# Side-chain changes in a minibinder against dTDP-4-dehydrorhamnose reductase

The target, dTDP-4-dehydrorhamnose reductase from Gammaproteobacteria: MKIVVIGKSGQLAQELQHLLPESASFLGRKDIDLTDYDRLSSTLDTLAPQVIINASAYTAVDKAESEPKAARLINTQGVENLARYCKAADAFMVHVSTDYVFNGHKGVPYTPDDAIEPQGVYGKTKADGEKALLELLPQQSCLLRTAWVYSVHGNNFVKTMLTLMDTKPQLGVIDDQIGTPTWARGLAEACVFAAQNRTQGVYHWTDEGVASWYDFAHAIQELAVQKGLLETAIPIKPIPSSQYPTPAKRPHYSVLDKTATRATFSAITPRHWRTQLAEMLDAL

The starting binder, 63 residues long: MKFLKKYEEENFTLYAFKDKDGDEVFFSYPKDGAQPPTFYGFKGDIEEQAKEVIEELKKIFSQ

Folding the sequences together gives this model.
């Protein structure tokens, strides 16, 4: 099976490089132009993929509010062009989306069938990409929505917290935005499973459990001190989100329901987010 | 609380303020992902300082 991954340097793309065989190809920004269908089609024809995993996205949530065209080029037009290619080439597409397609007001975990009501530009561009994917590839796609991705790679909340906890006398962290931390390695495993099995449908993938950002920060520090990554703990103070002005509005509660995912991805054992965080910290 | 300077870093933007005692306080905005902003460098009453910083940030963001 020929697998092509769109994305090379991002967190998910790097975890996929460790899981996929050497026969898999990884296309970064220098290798493929997602905004030009004819060039995209010509590039992909040389590889003749049977499955495309789209690990690419414009992910600057706040910056998207001031550059909506750039966000749409990747998150909407790029996804549409990949889906058009997969339809024409009879290829399967695995695509990763976000909890930010939901408005965060439900108060219980979101199911794959819940209404799509993004509150910001990032979420809107991702939601429009999902719509294009499902219209073009209703039987040839797996859509995985995730949240709060972190890893040993790149920049993320875990590495940000470790740096600040090592250098600052105290931190204030939001305690009233609720989601689930997701280790990119587990998300990569889900993408590989979907690619290998051509798992059709819309699914949610996060680690098990629930956290605020404050709870996540607290766990990062506790585990990092225990593992010797930090010498001492610092005060972490919970702060309501009303004291954190941001260009993009964040959902209050965006926990994703994984009932269908557990049933379909049954070969992958669900793990609590704190367990996954401990393993990620061991891999630093 | 007085706004001092905006710093552009590779992975975040820092907004630096000076409190009434002359000490620096920072609000960090990550440039990537869903990460929340982080508040640090606080001395004294965190609610009072955060309120003052937020009012200054609203002015900055409205420009």
């Amino acid at each position: 099976m020929k697998i092509v991954v769109i994305g090379k340097s991002g967190q998910l793309a790097q975890e996929l490089q460790h899981l996929l065989p050497e026969s898999a190809s990884f296309l970064g920004r220098k290798d493929i132009d997602l905004t030009d269908y004819d060039r995209l089609s010509s590039t992909l024809d040389t590889l003749a993929p049977q499955v495309i995993i789209n690990a690419s996205a414009y992910t600057a949530v706040d910056k998207a509010e001031s550059e909506p065209k750039a966000a749409r080029l990747i998150n909407t037009q790029g996804v549409e062009n990949l889906a058009r290619y997969c339809k024409a080439a009879d290829a399967f597409m695995v695509h990763v989306s976000t909890d930010y397609v939901f408005n965060g007001h439900k108060g219980v975990p979101y199911t794959p069938d819940d209404a799509i009501e993004p509150q910001g530009v990032y979420g809107k561009t991702k939601a429009d990409g999902e719509k294009a994917l499902l219209e073009l590839l209703p039987q040839q796609s797996c859509l995985l929505r995730t949240a709060w991705v972190y890893s040993v790679h790149g920049n993320n909340f875990v590495k940000t917290m470790l740096t600040l906890m090592d250098t600052k006398p105290q931190l204030g962290v939001i305690d009233d935005q609720i989601g689930t931390p997701t280790w990119a390695r587990g998300l990569a495993e889900a993408c590989v499973f979907a690619a290998q099995n051509r798992t059709q449908g819309v699914y949610h993938w996060t680690d098990e459990g629930v956290a605020s950002w404050y709870d996540f920060a607290h766990a990062i520090q506790e585990l990092a001190v225990q593992k010797g990554l930090l010498e001492t703990a610092i005060p972490i103070k919970p702060i309501p989100s009303s004291q954190y002005p941001t260009p993009a509005k964040r959902p209050h509660y965006s926990v994703l329901d994984k009932t269908a995912t557990r049933a379909t991805f049954s070969a992958i054992t669900p793990r609590h987010w704190r367990t996954q965080l401990a393993e990620m910290l061991d891999a630093l | 609380m007085k706004f001092l300077k905006k710093y552009e870093e590779e992975n975040f933007t820092l907004y630096a303020f000076k409190d009434k005692d002359g000490d620096e306080v920072f609000f960090s905005y990550p440039k990537d992902g869903a990460q929340p902003p982080t508040f640090y460098g606080f001395k004294g009453d965190i609610e009072e300082q955060a309120k003052e910083v937020i009012e200054e940030l609203k002015k900055i963001f409205s420009q």

The site combined exposed loop backbone with nonpolar patches. The binder's fourth strand paired with target G172 through the backbone of F39, while its T38 and Y40 lay against target L164. The preceding binder loop reached target F157, I174 and W213, and the binder's helix covered target I239, Q243 and P245.

All structures and binding effects were computed, and none was measured.

## 1. P36M

Compared with the starting design, P36M produced looser predicted binding. Proline, in the loop before the binder's fourth strand, had nestled against target F157, I174 and W213. The mutant could not be placed reliably, so its contacts were unknown. Methionine is also nonpolar, which suggested that proline's compact shape or rigidity mattered. Proline stayed.

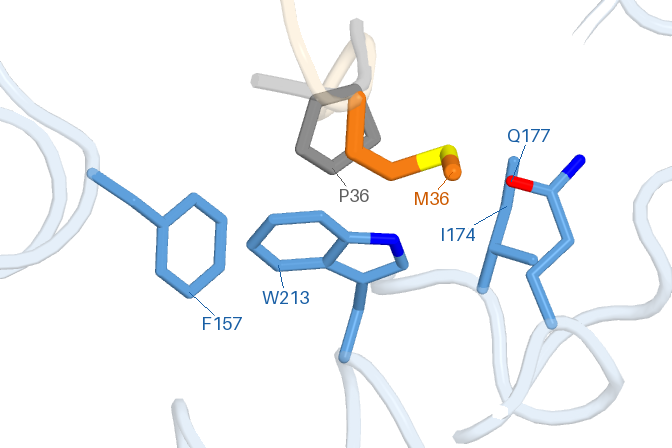
P36M near target F157, I174 and W213, with the old side chain gray, the new one orange and target residues blue. Throughout, dashed lines are the polar contacts of just the one model drawn; a bond that most other predictions lack is treated as absent in the text.

## 2. I54K

With I54K, predicted binding was better than at the start. In the binder's helix, isoleucine had touched target Q243 and P245. Lysine kept the P245 contact and hydrogen-bonded to the backbone of target S242. A flexible chain with a polar tip may have suited this partly polar surface, or isoleucine may simply have fitted awkwardly. This mutant became the best design so far.

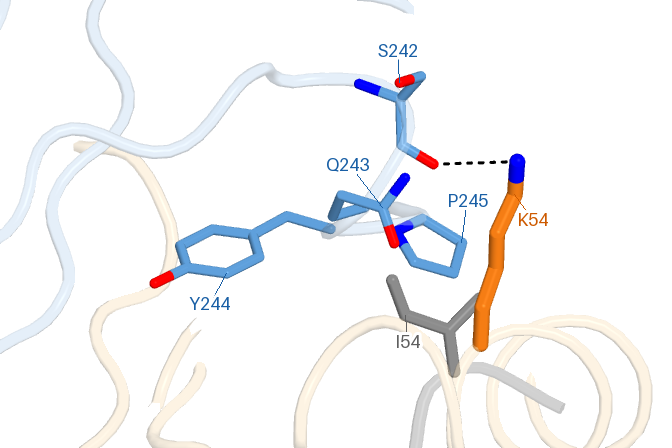
I54K beside target S242, Q243, Y244 and P245.

## 3. K43L

The result for K43L was poorer predicted binding. The binder's loop lysine had only grazed target Q170, whereas leucine rested against target Q170 and P235. The added contact did not explain the loss, although a charged residue may have been better suited to the interface rim. The change was dropped.

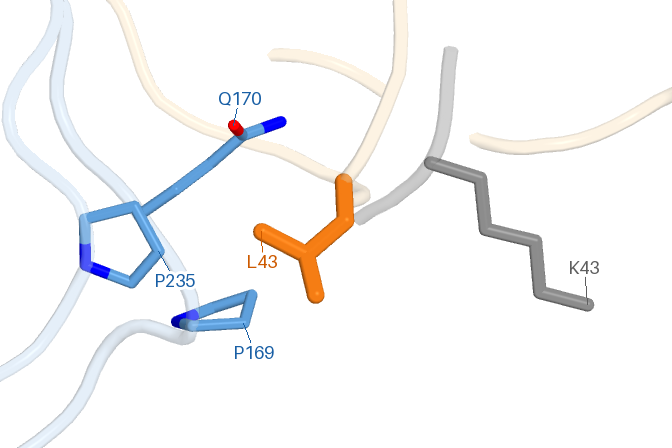
K43L near target P169, Q170 and P235, with the old binder overlaid on the new pose.

## 4. P36E

Owing to P36E, the modelled complex weakened relative to the best design so far. No dependable binding position emerged for this mutant. Glutamate probably both loosened the binder's loop and brought a charge toward target F157, I174 and W213, the nonpolar patch that proline had occupied. Proline was again retained.

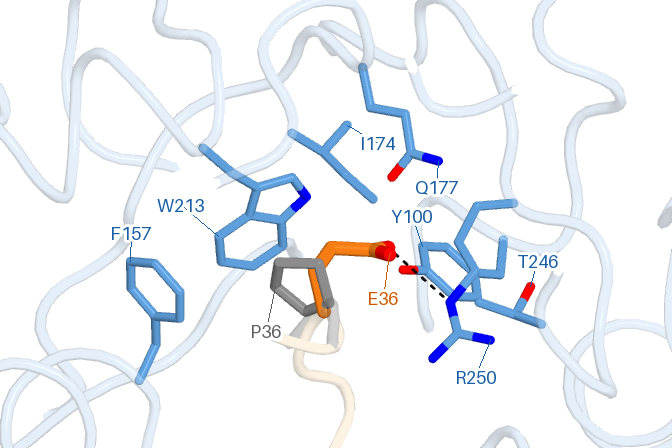
P36E among target residues including F157, I174, W213 and R250.

## 5. S28Y

S28Y improved predicted binding to the target. Serine, on the binder's third strand, had made no lasting contact, but tyrosine reached T160 and L164 on a target helix. Its large ring presumably covered surface that serine was too short to reach. The change joined I54K in the best design so far.

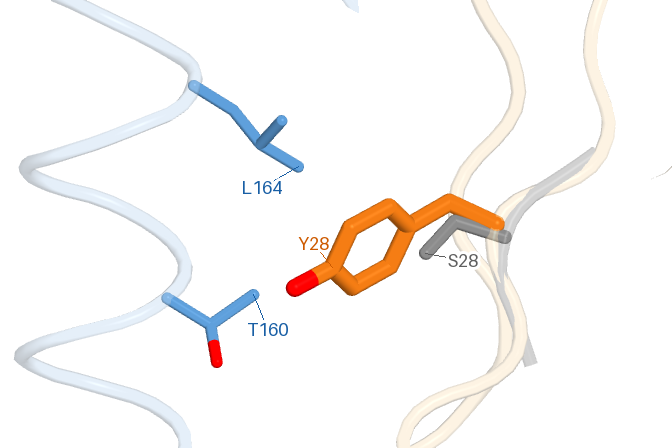
S28Y beside target T160 and L164.

## 6. D32M

After D32M, predicted affinity remained near that of the best design so far. Both side chains leaned on target N155 from a binder loop, and binder F39 gained a contact with target G172. The negative charge at position 32 therefore seemed dispensable, but methionine offered no advantage and was not kept.

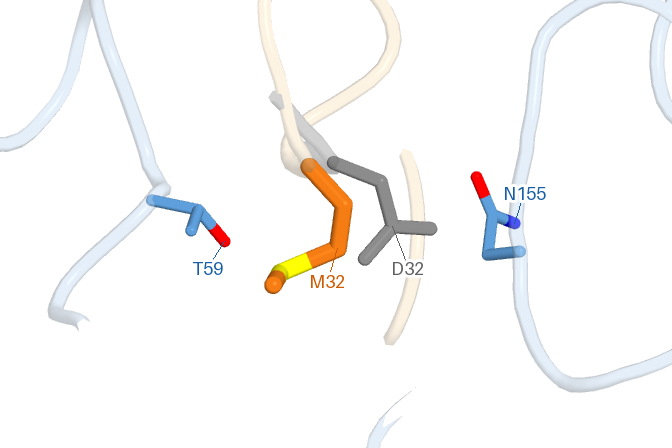
D32M near target T59 and N155.

## 7. P37N

Compared with the best design so far, P37N produced looser predicted binding. The binder's loop proline had touched target T246. Asparagine preserved that contact, added one with target Y244 and formed a backbone hydrogen bond to it. Elsewhere, however, binder I46 left target I239 for Q170 and L171, and binder A50 lost target Y244. Proline may have helped hold the binder in position, and it stayed.

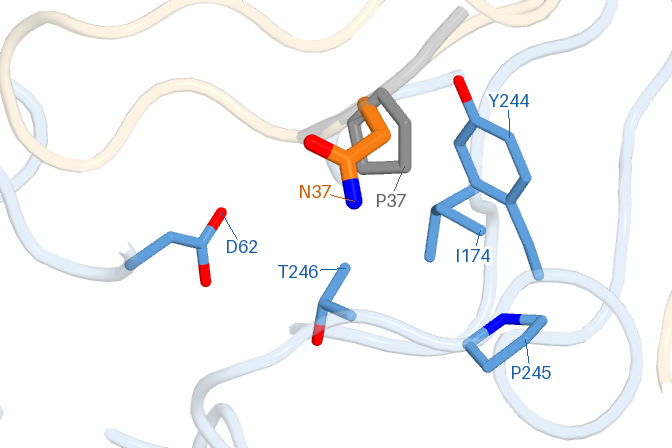
P37N near target I174, Y244, P245 and T246.

## 8. F61L

With F61L, predicted binding was about equal to that of the best design so far. Phenylalanine, near the end of the binder's helix, had spanned target P245, T246 and P247, while leucine reached only P245. The wider coverage appeared unnecessary, though contacts also shifted around binder F42 and I46. The change was not adopted.

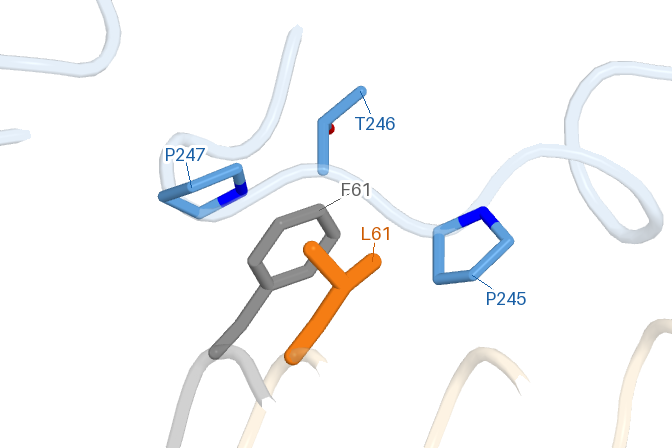
F61L beside target P245, T246 and P247.

## 9. K54V

The result for K54V was essentially unchanged predicted binding. Valine touched target Q243, giving up lysine's hydrogen bond to target S242 and its contact with P245. That bond was therefore unlikely to be the whole reason I54K had helped. Relief of a poor isoleucine fit on the binder's helix was consistent with both mutants, but unproven. Lysine remained.

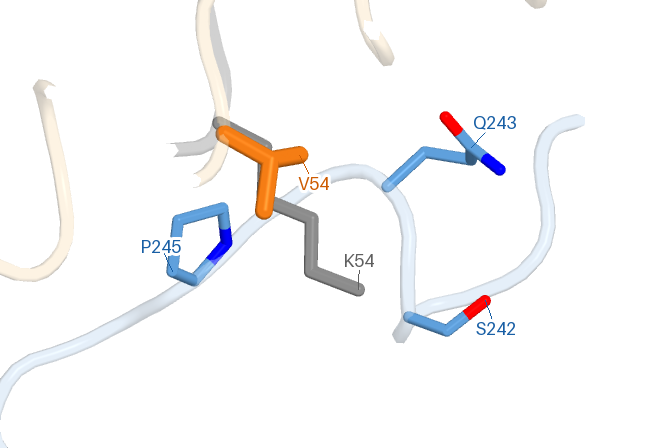
K54V near target S242, Q243 and P245.

## 10. F42P

With F42P, the modelled complex stayed about as strong as before. Proline preserved the binder loop's backbone hydrogen bond to target Q170 but lost phenylalanine's packing against Q170 and L171. Binder I46 picked up both target residues, perhaps compensating. The best design so far kept phenylalanine.

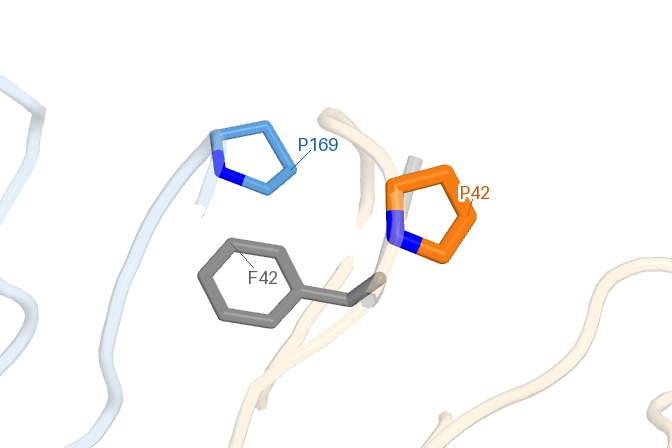
F42P near target P169, with the old binder overlaid on the new pose.

## 11. A34L

A34L did little to move predicted binding. Alanine, in a binder loop, had lain against target Y100, whereas leucine met target V61 and Y122. The site apparently had room for a larger nonpolar group, but exchanging partners brought no clear benefit. Alanine stayed.

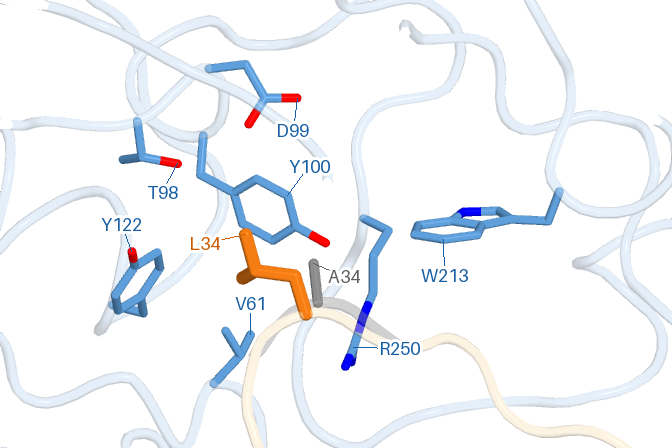
A34L among target residues including V61, Y100 and Y122.

## 12. F42Y

After F42Y, predicted affinity rose far above that of the best design so far. Phenylalanine had contacted target Q170 and L171, with a backbone hydrogen bond to Q170. Tyrosine instead settled against target P169, and binder Y40 gained a contact with target L164. Farther away, binder Y29 left target P245 and T246 to hydrogen-bond with target D62, while binder Q35 lost its backbone bond to target R250.

Aromatic rings often pack well against proline, and the hydroxyl may have favored a more exposed position. The gain could also have come from the wider rearrangement. F42Y was carried forward with I54K and S28Y.

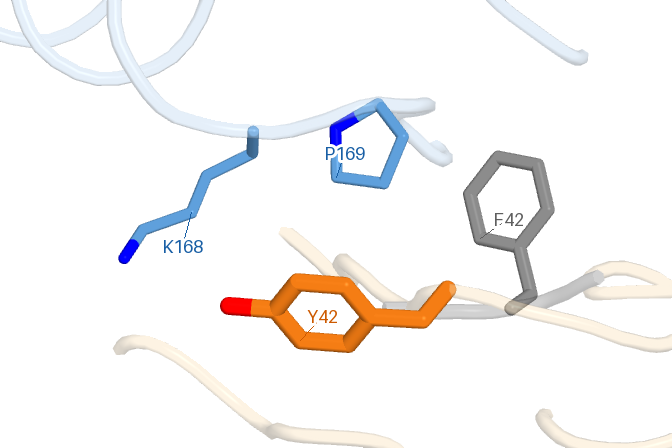
F42Y beside target K168 and P169, with the old binder overlaid on the new pose.

## 13. K43L

Compared with the new best design so far, K43L produced much looser predicted binding. Leucine again pressed closer to target Q170 than lysine had, but binder G41 lost its backbone pairing with that residue. Binder Y29 also returned from target D62 to P245. Losses in two backgrounds suggested that this loop position preferred lysine's charge or flexibility, and lysine was kept.

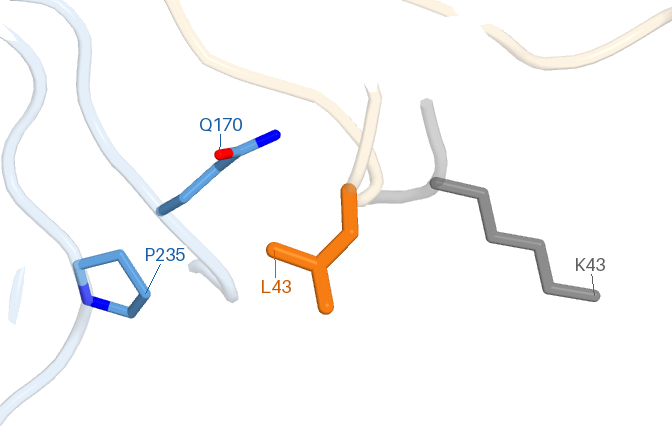
K43L near target Q170 and P235.

## 14. P36F

With P36F, predicted binding was far worse than that of the best design so far. Proline had rested on target F157 and W213. Phenylalanine lost F157 but touched target I174, Q177, W213, Y244, T246 and R250. Meanwhile, the hydrogen bonds from binder Y29 to target D62 and from binder G41 to target Q170 disappeared. As with methionine and glutamate, replacing the small, rigid ring probably disturbed the loop's fit. The change was rejected.

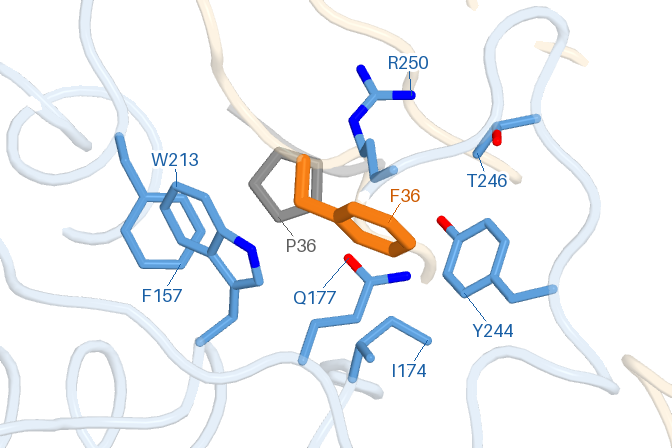
P36F among target residues including F157, I174, W213 and Y244.

## 15. F61M

The result for F61M was poorer predicted binding. Methionine kept the binder helix's contact with target P245 and added P247, but binder Y29 lost target D62 and binder Y40 lost target L164. Leucine had been tolerated in an earlier background, so methionine's flexibility or these distant shifts seemed likelier causes than loss of the ring alone. Phenylalanine stayed.

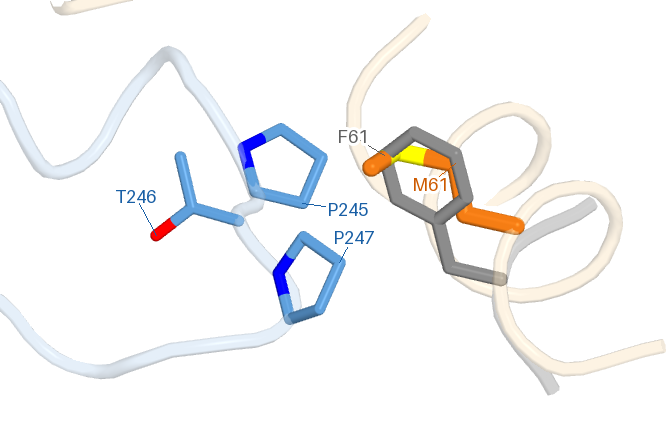
F61M beside target P245, T246 and P247.

## The final design and what the target wants

The best design overall was mutant 12, which carried S28Y, F42Y and I54K. It was predicted to bind far better than the start, and its interface was modelled with confidence.

Its sequence: MKFLKKYEEENFTLYAFKDKDGDEVFFYYPKDGAQPPTFYGYKGDIEEQAKEVKEELKKIFSQ

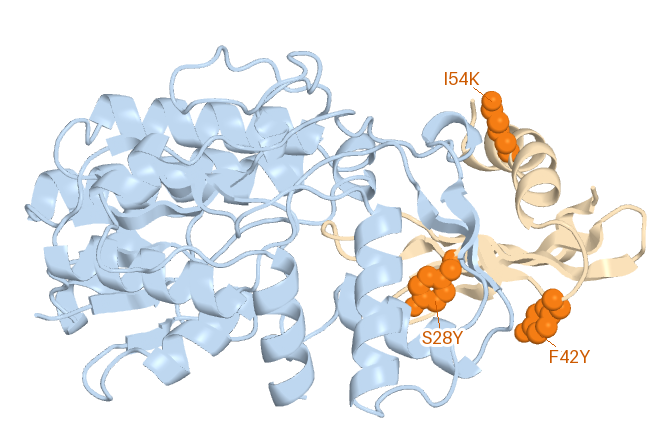
The final complex, with the target pale blue, the binder pale orange and the side chains changed from the start shown as orange spheres.

The predictions favored a binder anchored by backbone pairing, from its G33, F39 and G41 to target T59, G172 and Q170, respectively. Around that framework they favored tyrosine at binder position 28, covering target T160 and L164, and at 42, against target P169. The hydrogen bond from binder Y29 to target D62 accompanied the largest gain and vanished in each later loss, although no mutant tested it directly.

They also favored proline at binder positions 36 and 37, facing target F157, W213, Y244 and T246, and lysine at 43. On the binder's helix, lysine or valine served at 54, and phenylalanine or, in an earlier background, leucine at 61. Binder positions 32 and 34 each tolerated the one alternative tried.

The predictions argued against replacing either proline, and against leucine at 43, isoleucine at 54 or methionine at 61. Extra contact alone was a poor guide, since several side chains touched more of the target while predicted binding fell.